Side-chain changes in a nanobody modelled against an EthD domain-containing protein

The nanobody covers a surface of its target, an EthD domain-containing protein from leotiomyceta, where helical segments lie beside a strand and the loop leading into it. The patch combines aliphatic side chains with lysines and a glutamate. Nothing here is measured, as both structures and binding effects are computational predictions.

Target sequence: MASTTSPNTSQATVLYPNTDASTFDLEYYLKTHMPLVDEHWGPKGLKGWTITKYVTADGNEPKFSIAAVLTWESDAHALDALKSEAAKIVLGDIPKFSNVEPVVMLGSVIAAKGSMS

Starting nanobody sequence: QVQLQESGGGLVQAGGSLRLSCTVSGRTGVVFYMGWFRQAAGKGREFVAAMNVYEGRTYHTDSVKGRFTISKDSAKNTMYLQMNSLKPEDTAVYYCAHASQMFGPGDPSNYGNWGQGTQVTVSS

Predicted structure:
């Protein structure tokens, strides 16, 4: 599988807060929302994504429950996708699976190394 | 280059109402929130209200809940702040702003584009 995380690609990092009142429907997210992301943003330079479910460590709940990292071919592709009408569909779907707004950060990948496992 | 312009400020008696408008011109970048802030004389900028542009959720600071309503008219490219039951404590310069980071609607550091402000004065 080709690496999606190379220097000069761009990433959107999406972190969903974990609070006593937060809810996250993981089944909907993986089976409905992420296919929606692929449909609308795959043709627009989205190279791939990863979804991480954070674990409890030493009895401490993580500050964020779920993270998505979306890798775009370039900064321009990521910015254009976020400004597109498709973004209203994709980001507007968030209330269907999360009762809290995520934190969204954009950045350029400045270094990467291949698989370590 | 995006430009934001507020209008609708003025002098109003306590208990009265005003509707502020924020018009957008020029080319916009990525916008996550459209927001209203205010600054009273000698004080820092205070969050008033914001709207998430993708899913439409709104946020209001506690002191204005039930009195102020944020809304938009996409056809006119205009955001509004309806201010009802105004109090002397609401006297301030009101600014509209766009946030390019989705990092909390109430933090002014997340807003990269600001209007020039419109004065609202509420007399007792």
């Amino acid at each position: 599988m080709a690496s999606t995380t190379s220097p000069n690609t761009s990433q959107a990092t999406v972190l969903y807060p974990n609070t006593d009142a937060s809810t996250f429907d993981l089944e909907y997210y993986l089976k409905t929302h992420m296919p929606l992301v692929d449909e609308h943003w795959g043709p627009k330079g989205l190279k791939g994504w990863t979804i991480t479910k954070y674990v409890t460590a030493d009895g401490n709940e993580p500050k964020f429950s779920i993270a998505a990292v979306l890798t775009w071919e370039s900064d321009a592709h990521a910015l254009d996708a976020l400004k597109s009408e498709a973004a209203k569909i994709v980001l507007g779907d968030i209330p269907k699976f999360s009762n809290v707004e995520p934190v969204v950060m954009l950045g350029s990948v400045i270094a990467a190394k291949g698989s370590m496992s | 280059q995006v430009q934001l312009q507020e209008s609708g400020g003025g002098l109003v008696q306590a208990g009265g109402s005003l509707r502020l408008s924020c018009t957008v011109s020029g080319r916009t970048g990525v916008v996550f929130y459209m927001g209203w802030f205010r600054q009273a004389a000698g004080k820092g900028r205070e969050f008033v209200a914001a709207m998430n542009v993708y899913e439409g959720r709104t946020y209001h600071t506690d002191s204005v809940k039930g009195r102020f309503t944020i809304s938009k008219d996409s056809a006119k490219n205009t955001m509004y702040l309806q201010m009802n039951s105004l109090k002397p404590e609401d006297t301030a310069v009101y600014y509209c702003a766009h946030a390019s980071q989705m990092f909390g609607p109430g933090d002014p550091s997340n807003y990269g584009n600001w209007g020039q402000g419109t004065q609202v004065t509420v007399s007792s």

Numbering is sequential along each chain and follows no antibody scheme. Among the nanobody's binding loops, CDR1 sets Val30 against a target helix and Phe32 against the strand. CDR2 rests Tyr54 on the helical region, and CDR3 lays Met102 and Phe103 along the strand. Binder Tyr33, Asn52 and Tyr59 hydrogen-bond to target Glu101. Mutations are always in the binder, and each mutant is made from and compared with the parent, the best design so far.

Tyr54 to Trp with Phe103 to Met leaves the predicted hold on the target far looser than the parent's. In the parent, Tyr54 hydrogen-bonds to the backbone of target Leu82 and lies against target Ala87, Lys88 and Leu91, while Phe103 covers target Val103 and Met105. The mutant cannot be placed reliably, and the loss cannot be assigned to either mutation.

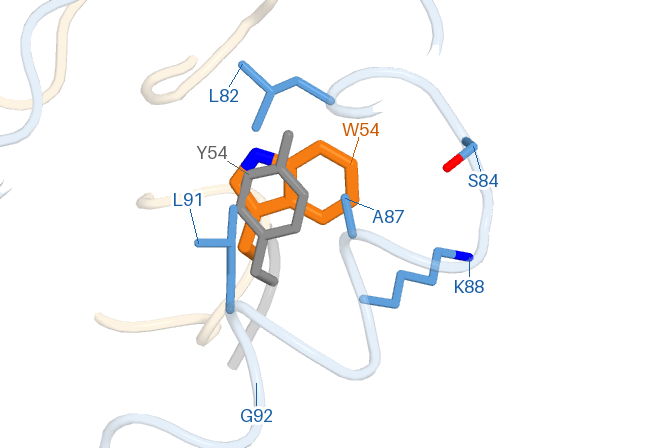
Tyr54 to Trp beside target Leu82, Ala87, Lys88 and Leu91, with the old side chain gray, the new one orange and target residues blue. Dashes in these pictures mark polar contacts in a single prediction; the discussion ignores those that don't recur across predictions.

Introducing Gly29 to Leu in CDR1 gives a decline in predicted binding. Both residues only graze target Lys83, and binder Thr28 gains packing against that lysine, so the contacts do not explain the decline.

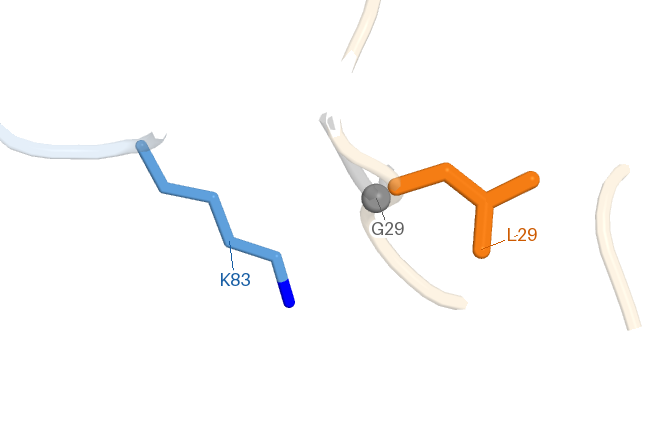
Gly29 to Leu near target Lys83.

Computed affinity after Arg57 to Ser stands far below the parent's. This CDR2 arginine only skirts target Pro95 and the stretch from Ser98 to Glu101, yet the mutant has no dependable binding position. The positive charge may help offset nearby acidic groups.

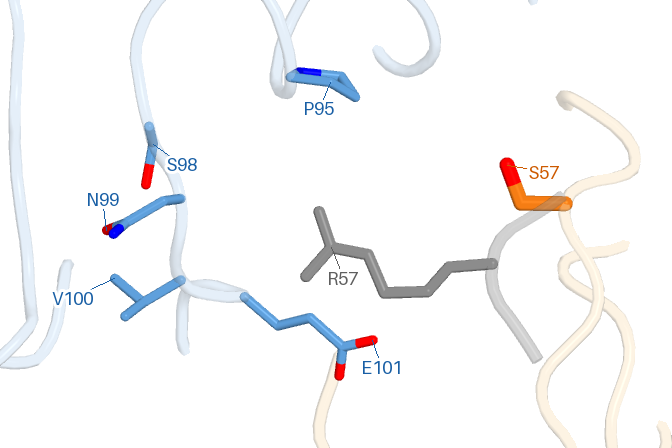
Arg57 to Ser near target Pro95, Asn99 and Glu101.

Of the parent and the mutant combining Tyr33 to Met with Tyr54 to Phe, the better predicted binder is by far the parent. Tyr33 ordinarily touches and hydrogen-bonds to target Glu101, and Tyr54 bonds to the backbone of target Leu82. Both hydroxyl groups are now gone, and the modelled complex is uncertain. Losing these polar anchors is a plausible cause, although their effects are not separated.

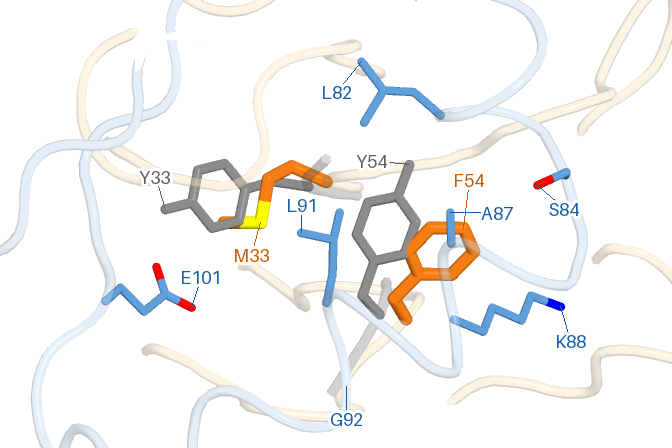
Tyr54 to Phe and Tyr33 to Met, laid onto the parent's pose, near target Leu82, Lys88, Leu91 and Glu101.

After Arg57 to Trp, the nanobody is expected to hold the target far more loosely than the parent does. The arginine's light contacts with the target loop give way to an uncertain placement. A large ring serves no better than serine, which suggests that bulk cannot replace a flexible, charged side chain.

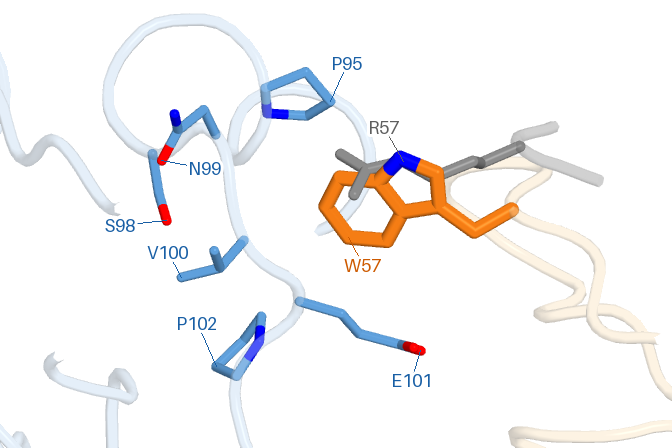
Arg57 to Trp near target Pro95, Asn99, Glu101 and Pro102.

For Glu55 to Ile in CDR2, the predicted change in binding is an increase. The glutamate rests on target Pro95 but brings its negative charge close to target Glu101. Isoleucine fits against target Ile94, Pro95 and Glu101, and binder Val30 gains contact with target Leu106. Relief of repulsion and added nonpolar contact probably both contribute. This mutant becomes the parent.

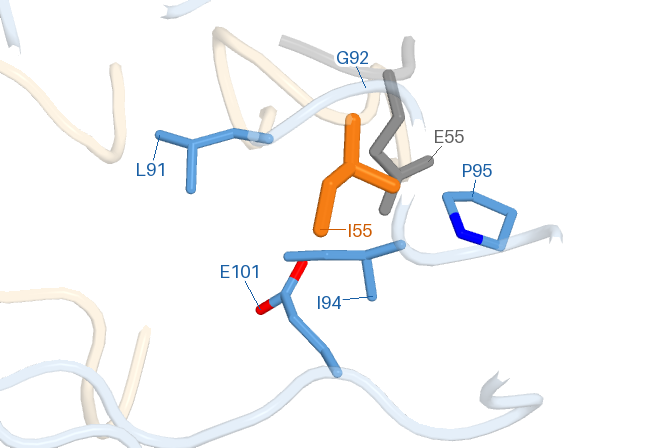
Glu55 to Ile beside target Ile94, Pro95 and Glu101.

Tyr54 to Leu with Ser100 to Ile leaves the modelled grip far looser than the parent's. Leucine cannot make the tyrosine's hydrogen bond to target Leu82, and isoleucine adds bulk in CDR3 where serine just brushes target Leu106. No trustworthy arrangement emerges, and either mutation or both could be responsible.

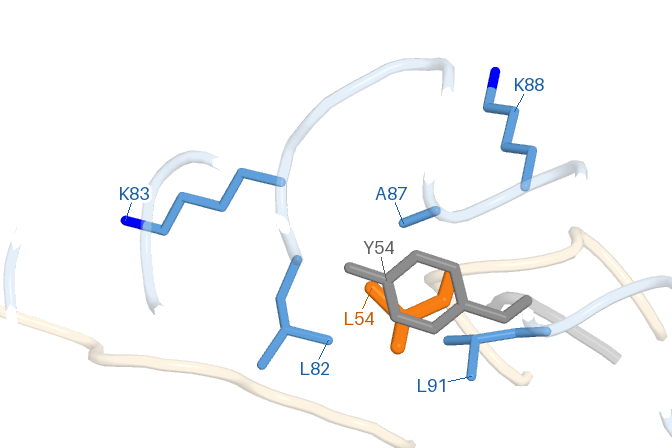
Tyr54 to Leu near target Leu82, Ala87, Lys88 and Leu91.

Introducing Val53 to Thr gives essentially no shift in predicted binding. Neither residue makes lasting contact with the target from this CDR2 position, which may be why a polar group of similar shape is tolerated. The parent keeps valine.

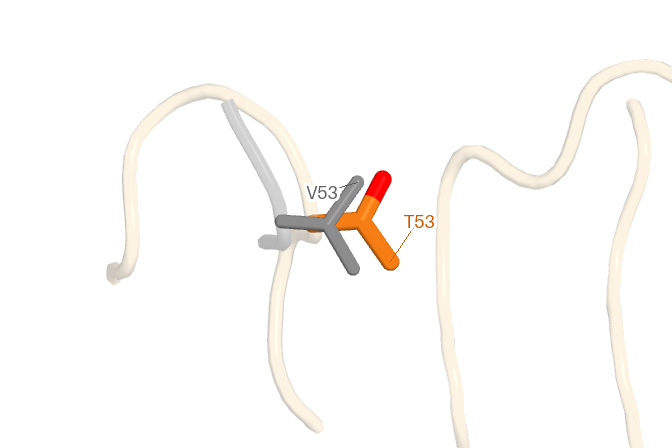
Val53 to Thr, with no target residue close enough to be drawn.

Of the parent and the mutant pairing Phe103 to Leu with Gly112 to Asp, the better predicted binder is the mutant. In this parent Phe103 leans on target Val103, whereas leucine meets target Met105, a flexible, nonpolar partner that may suit it. Position 112, also in CDR3, has no persistent target contact before or after. The gain belongs to the pair, and both mutations are carried forward.

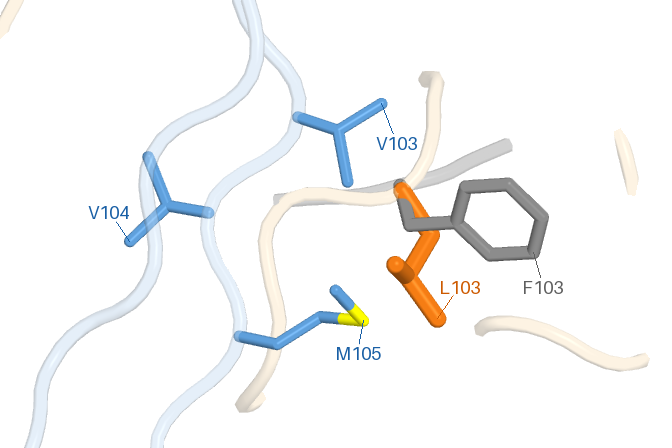
Phe103 to Leu along target Val103, Val104 and Met105.

Computed affinity after Tyr54 to Leu, now on its own, stands below the parent's. Leucine retains target Leu91 but gives up the backbone hydrogen bond and the packing against target Leu82, Ala87 and Lys88. Binder Ile55 trades target Pro95 and Glu101 for Leu91, and binder Tyr33 loses its packing against target Glu101. Although binder Gln101 picks up target Met105, the tyrosine appears important both for its own contacts and for seating its neighbours.

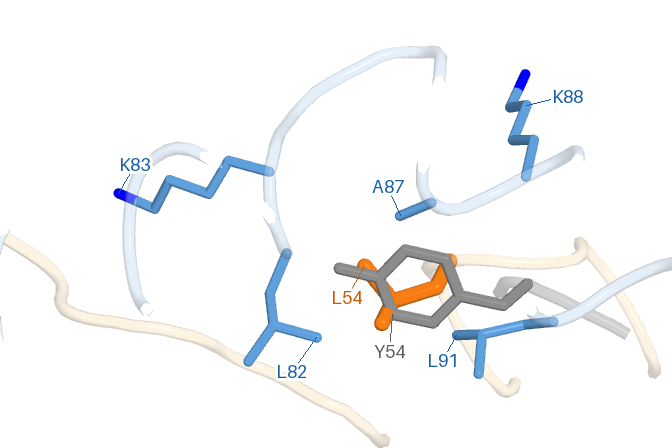
Tyr54 to Leu beside target Leu82, Lys83, Ala87, Lys88 and Leu91.

After Phe32 to Tyr with Ile55 to Leu, the nanobody is predicted to hold on far more loosely than the parent does. Phe32 sits against target Val104 and Leu106, but tyrosine only skims target Leu82, Leu91 and Val104. Leu55 keeps the isoleucine's partners. The hydrogen bonds from binder Thr28 to target Lys83 and from binder Gln101 to target Leu106 disappear, and binder Val30 exchanges target Leu79 for Lys83. A hydroxyl in a nonpolar patch may be the cause, but neither mutation is tested alone.

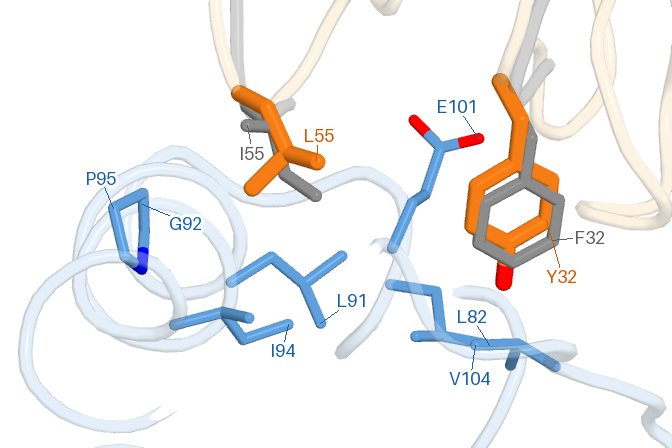
Ile55 to Leu and Phe32 to Tyr near target Leu82, Ile94, Pro95, Glu101 and Val104.

For Arg57 to Lys, the computed change in binding is negligible. Arginine lightly touches target Asn99 and Glu101, while lysine has no regular partner. This tolerance fits a role for positive charge, although serine and tryptophan were tried in an earlier parent that still carried Glu55. Arginine stays.

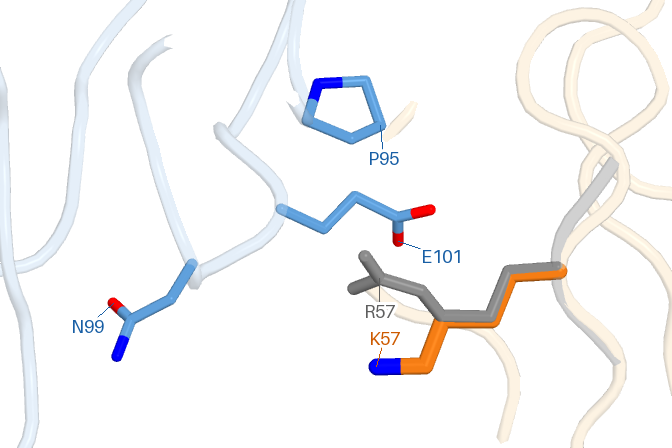
Arg57 to Lys near target Pro95, Asn99 and Glu101.

Tyr59 to Lys in CDR2 leaves the predicted hold about as it was. The hydrogen bond to target Glu101 is lost and lysine finds no stable contact, while binder Gln101 gains packing with target Met105. That bond seems dispensable, or the added positive charge may compensate. The parent is unchanged.

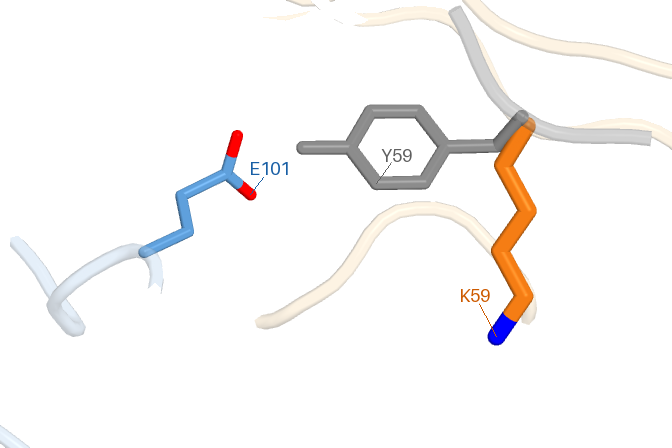
Tyr59 to Lys near target Glu101.

Introducing Thr28 to Asn in CDR1 brings no appreciable shift in modelled binding. Both residues bond to target Lys83 through the backbone, which probably makes the side chain less important. Binder Gln101 again gains contact with target Met105, but the mutation is not retained.

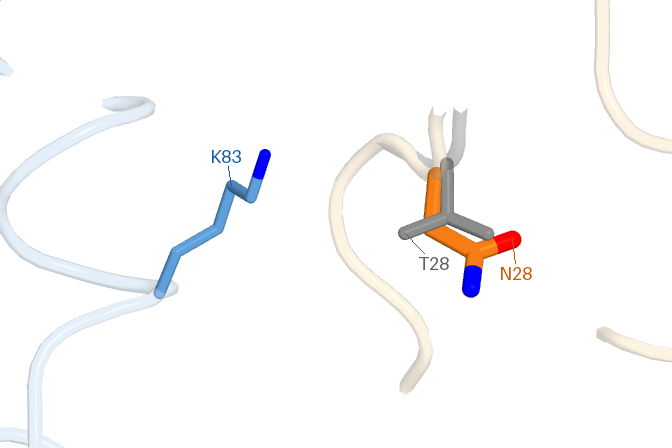
Thr28 to Asn beside target Lys83.

Predicted affinity after Ala99 to Ser stands below the parent's. Neither CDR3 residue consistently reaches the target. Binder Tyr33 loses packing against target Glu101 as binder Tyr59 gains it, and binder Leu103 adds target Val103. The effect may be indirect, and these contacts do not clearly explain it.

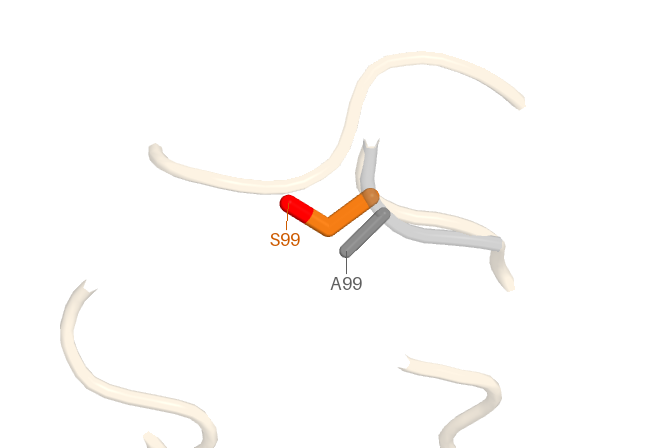
Ala99 to Ser, with no target residue near enough to be shown.

Of the parent and the Gly29 to Tyr mutant, neither is the clearly better predicted binder. Glycine is only marginally in touch with target Leu79 and Lys83, whereas the tyrosine settles against Leu79. Since this ring is tolerated, size alone is unlikely to explain the earlier result with leucine. Glycine is kept.

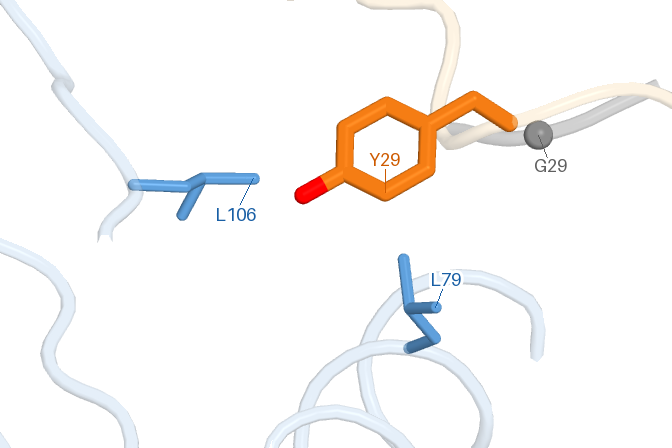
Gly29 to Tyr near target Leu79 and Leu106.

After Leu103 to Gly, the nanobody is expected to hold the target far more loosely than the parent does. Contact with target Met105 vanishes, leaving a faint touch on target Pro102. Binder Phe32 and Gln101 lose their packing and hydrogen bond, respectively, with target Leu106, and binder Tyr33 loses packing against target Glu101. Removing the side chain probably both uncovers the strand and loosens CDR3.

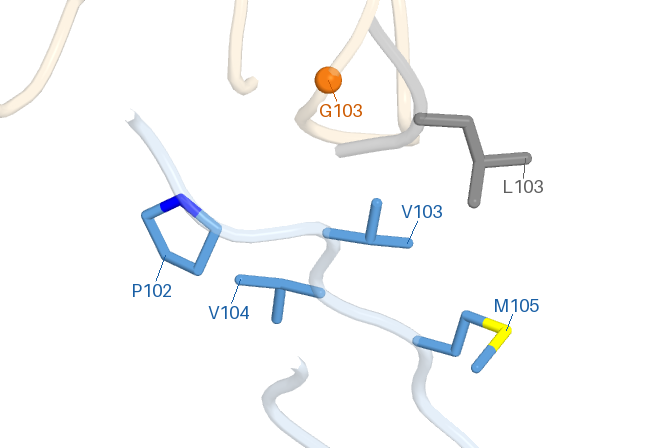
Leu103 to Gly along target Pro102, Val103, Val104 and Met105.

The best design overall carries Glu55 to Ile, Phe103 to Leu and Gly112 to Asp. Its predicted binding is far better than that of the starting nanobody, and its interface is modelled with moderate confidence.

Final nanobody sequence: QVQLQESGGGLVQAGGSLRLSCTVSGRTGVVFYMGWFRQAAGKGREFVAAMNVYIGRTYHTDSVKGRFTISKDSAKNTMYLQMNSLKPEDTAVYYCAHASQMLGPGDPSNYDNWGQGTQVTVSS

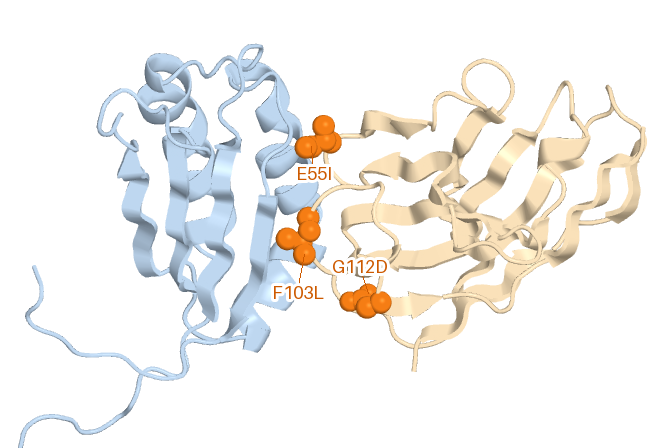
The whole final complex, with the target pale blue, the binder pale orange and the side chains that differ from the start as orange spheres.

Against the target's helical region, the predictions favor tyrosine at binder position 54, which combines broad packing with a hydrogen bond to the backbone of target Leu82, and a nonpolar isoleucine at 55 against target Ile94 and Pro95. Along the strand they favor hydrophobic cover from binder Phe32, Met102 and Leu103, the last introduced only together with Asp112. Binder Val30 bridges helix and strand, while binder Met102 and Gln101 hydrogen-bond to the strand's backbone. Target Glu101 is best met by hydrogen-bond donors such as binder Tyr33 and Asn52, with arginine or lysine nearby at 57. Binder positions 28, 53 and 59 tolerate the substitutions tried. The predictions disfavor an acidic residue at 55, serine or tryptophan at 57, leucine at 29 or 54, serine at 99 and glycine at 103, and, on the evidence of a double mutant only, a hydroxyl on the ring at 32.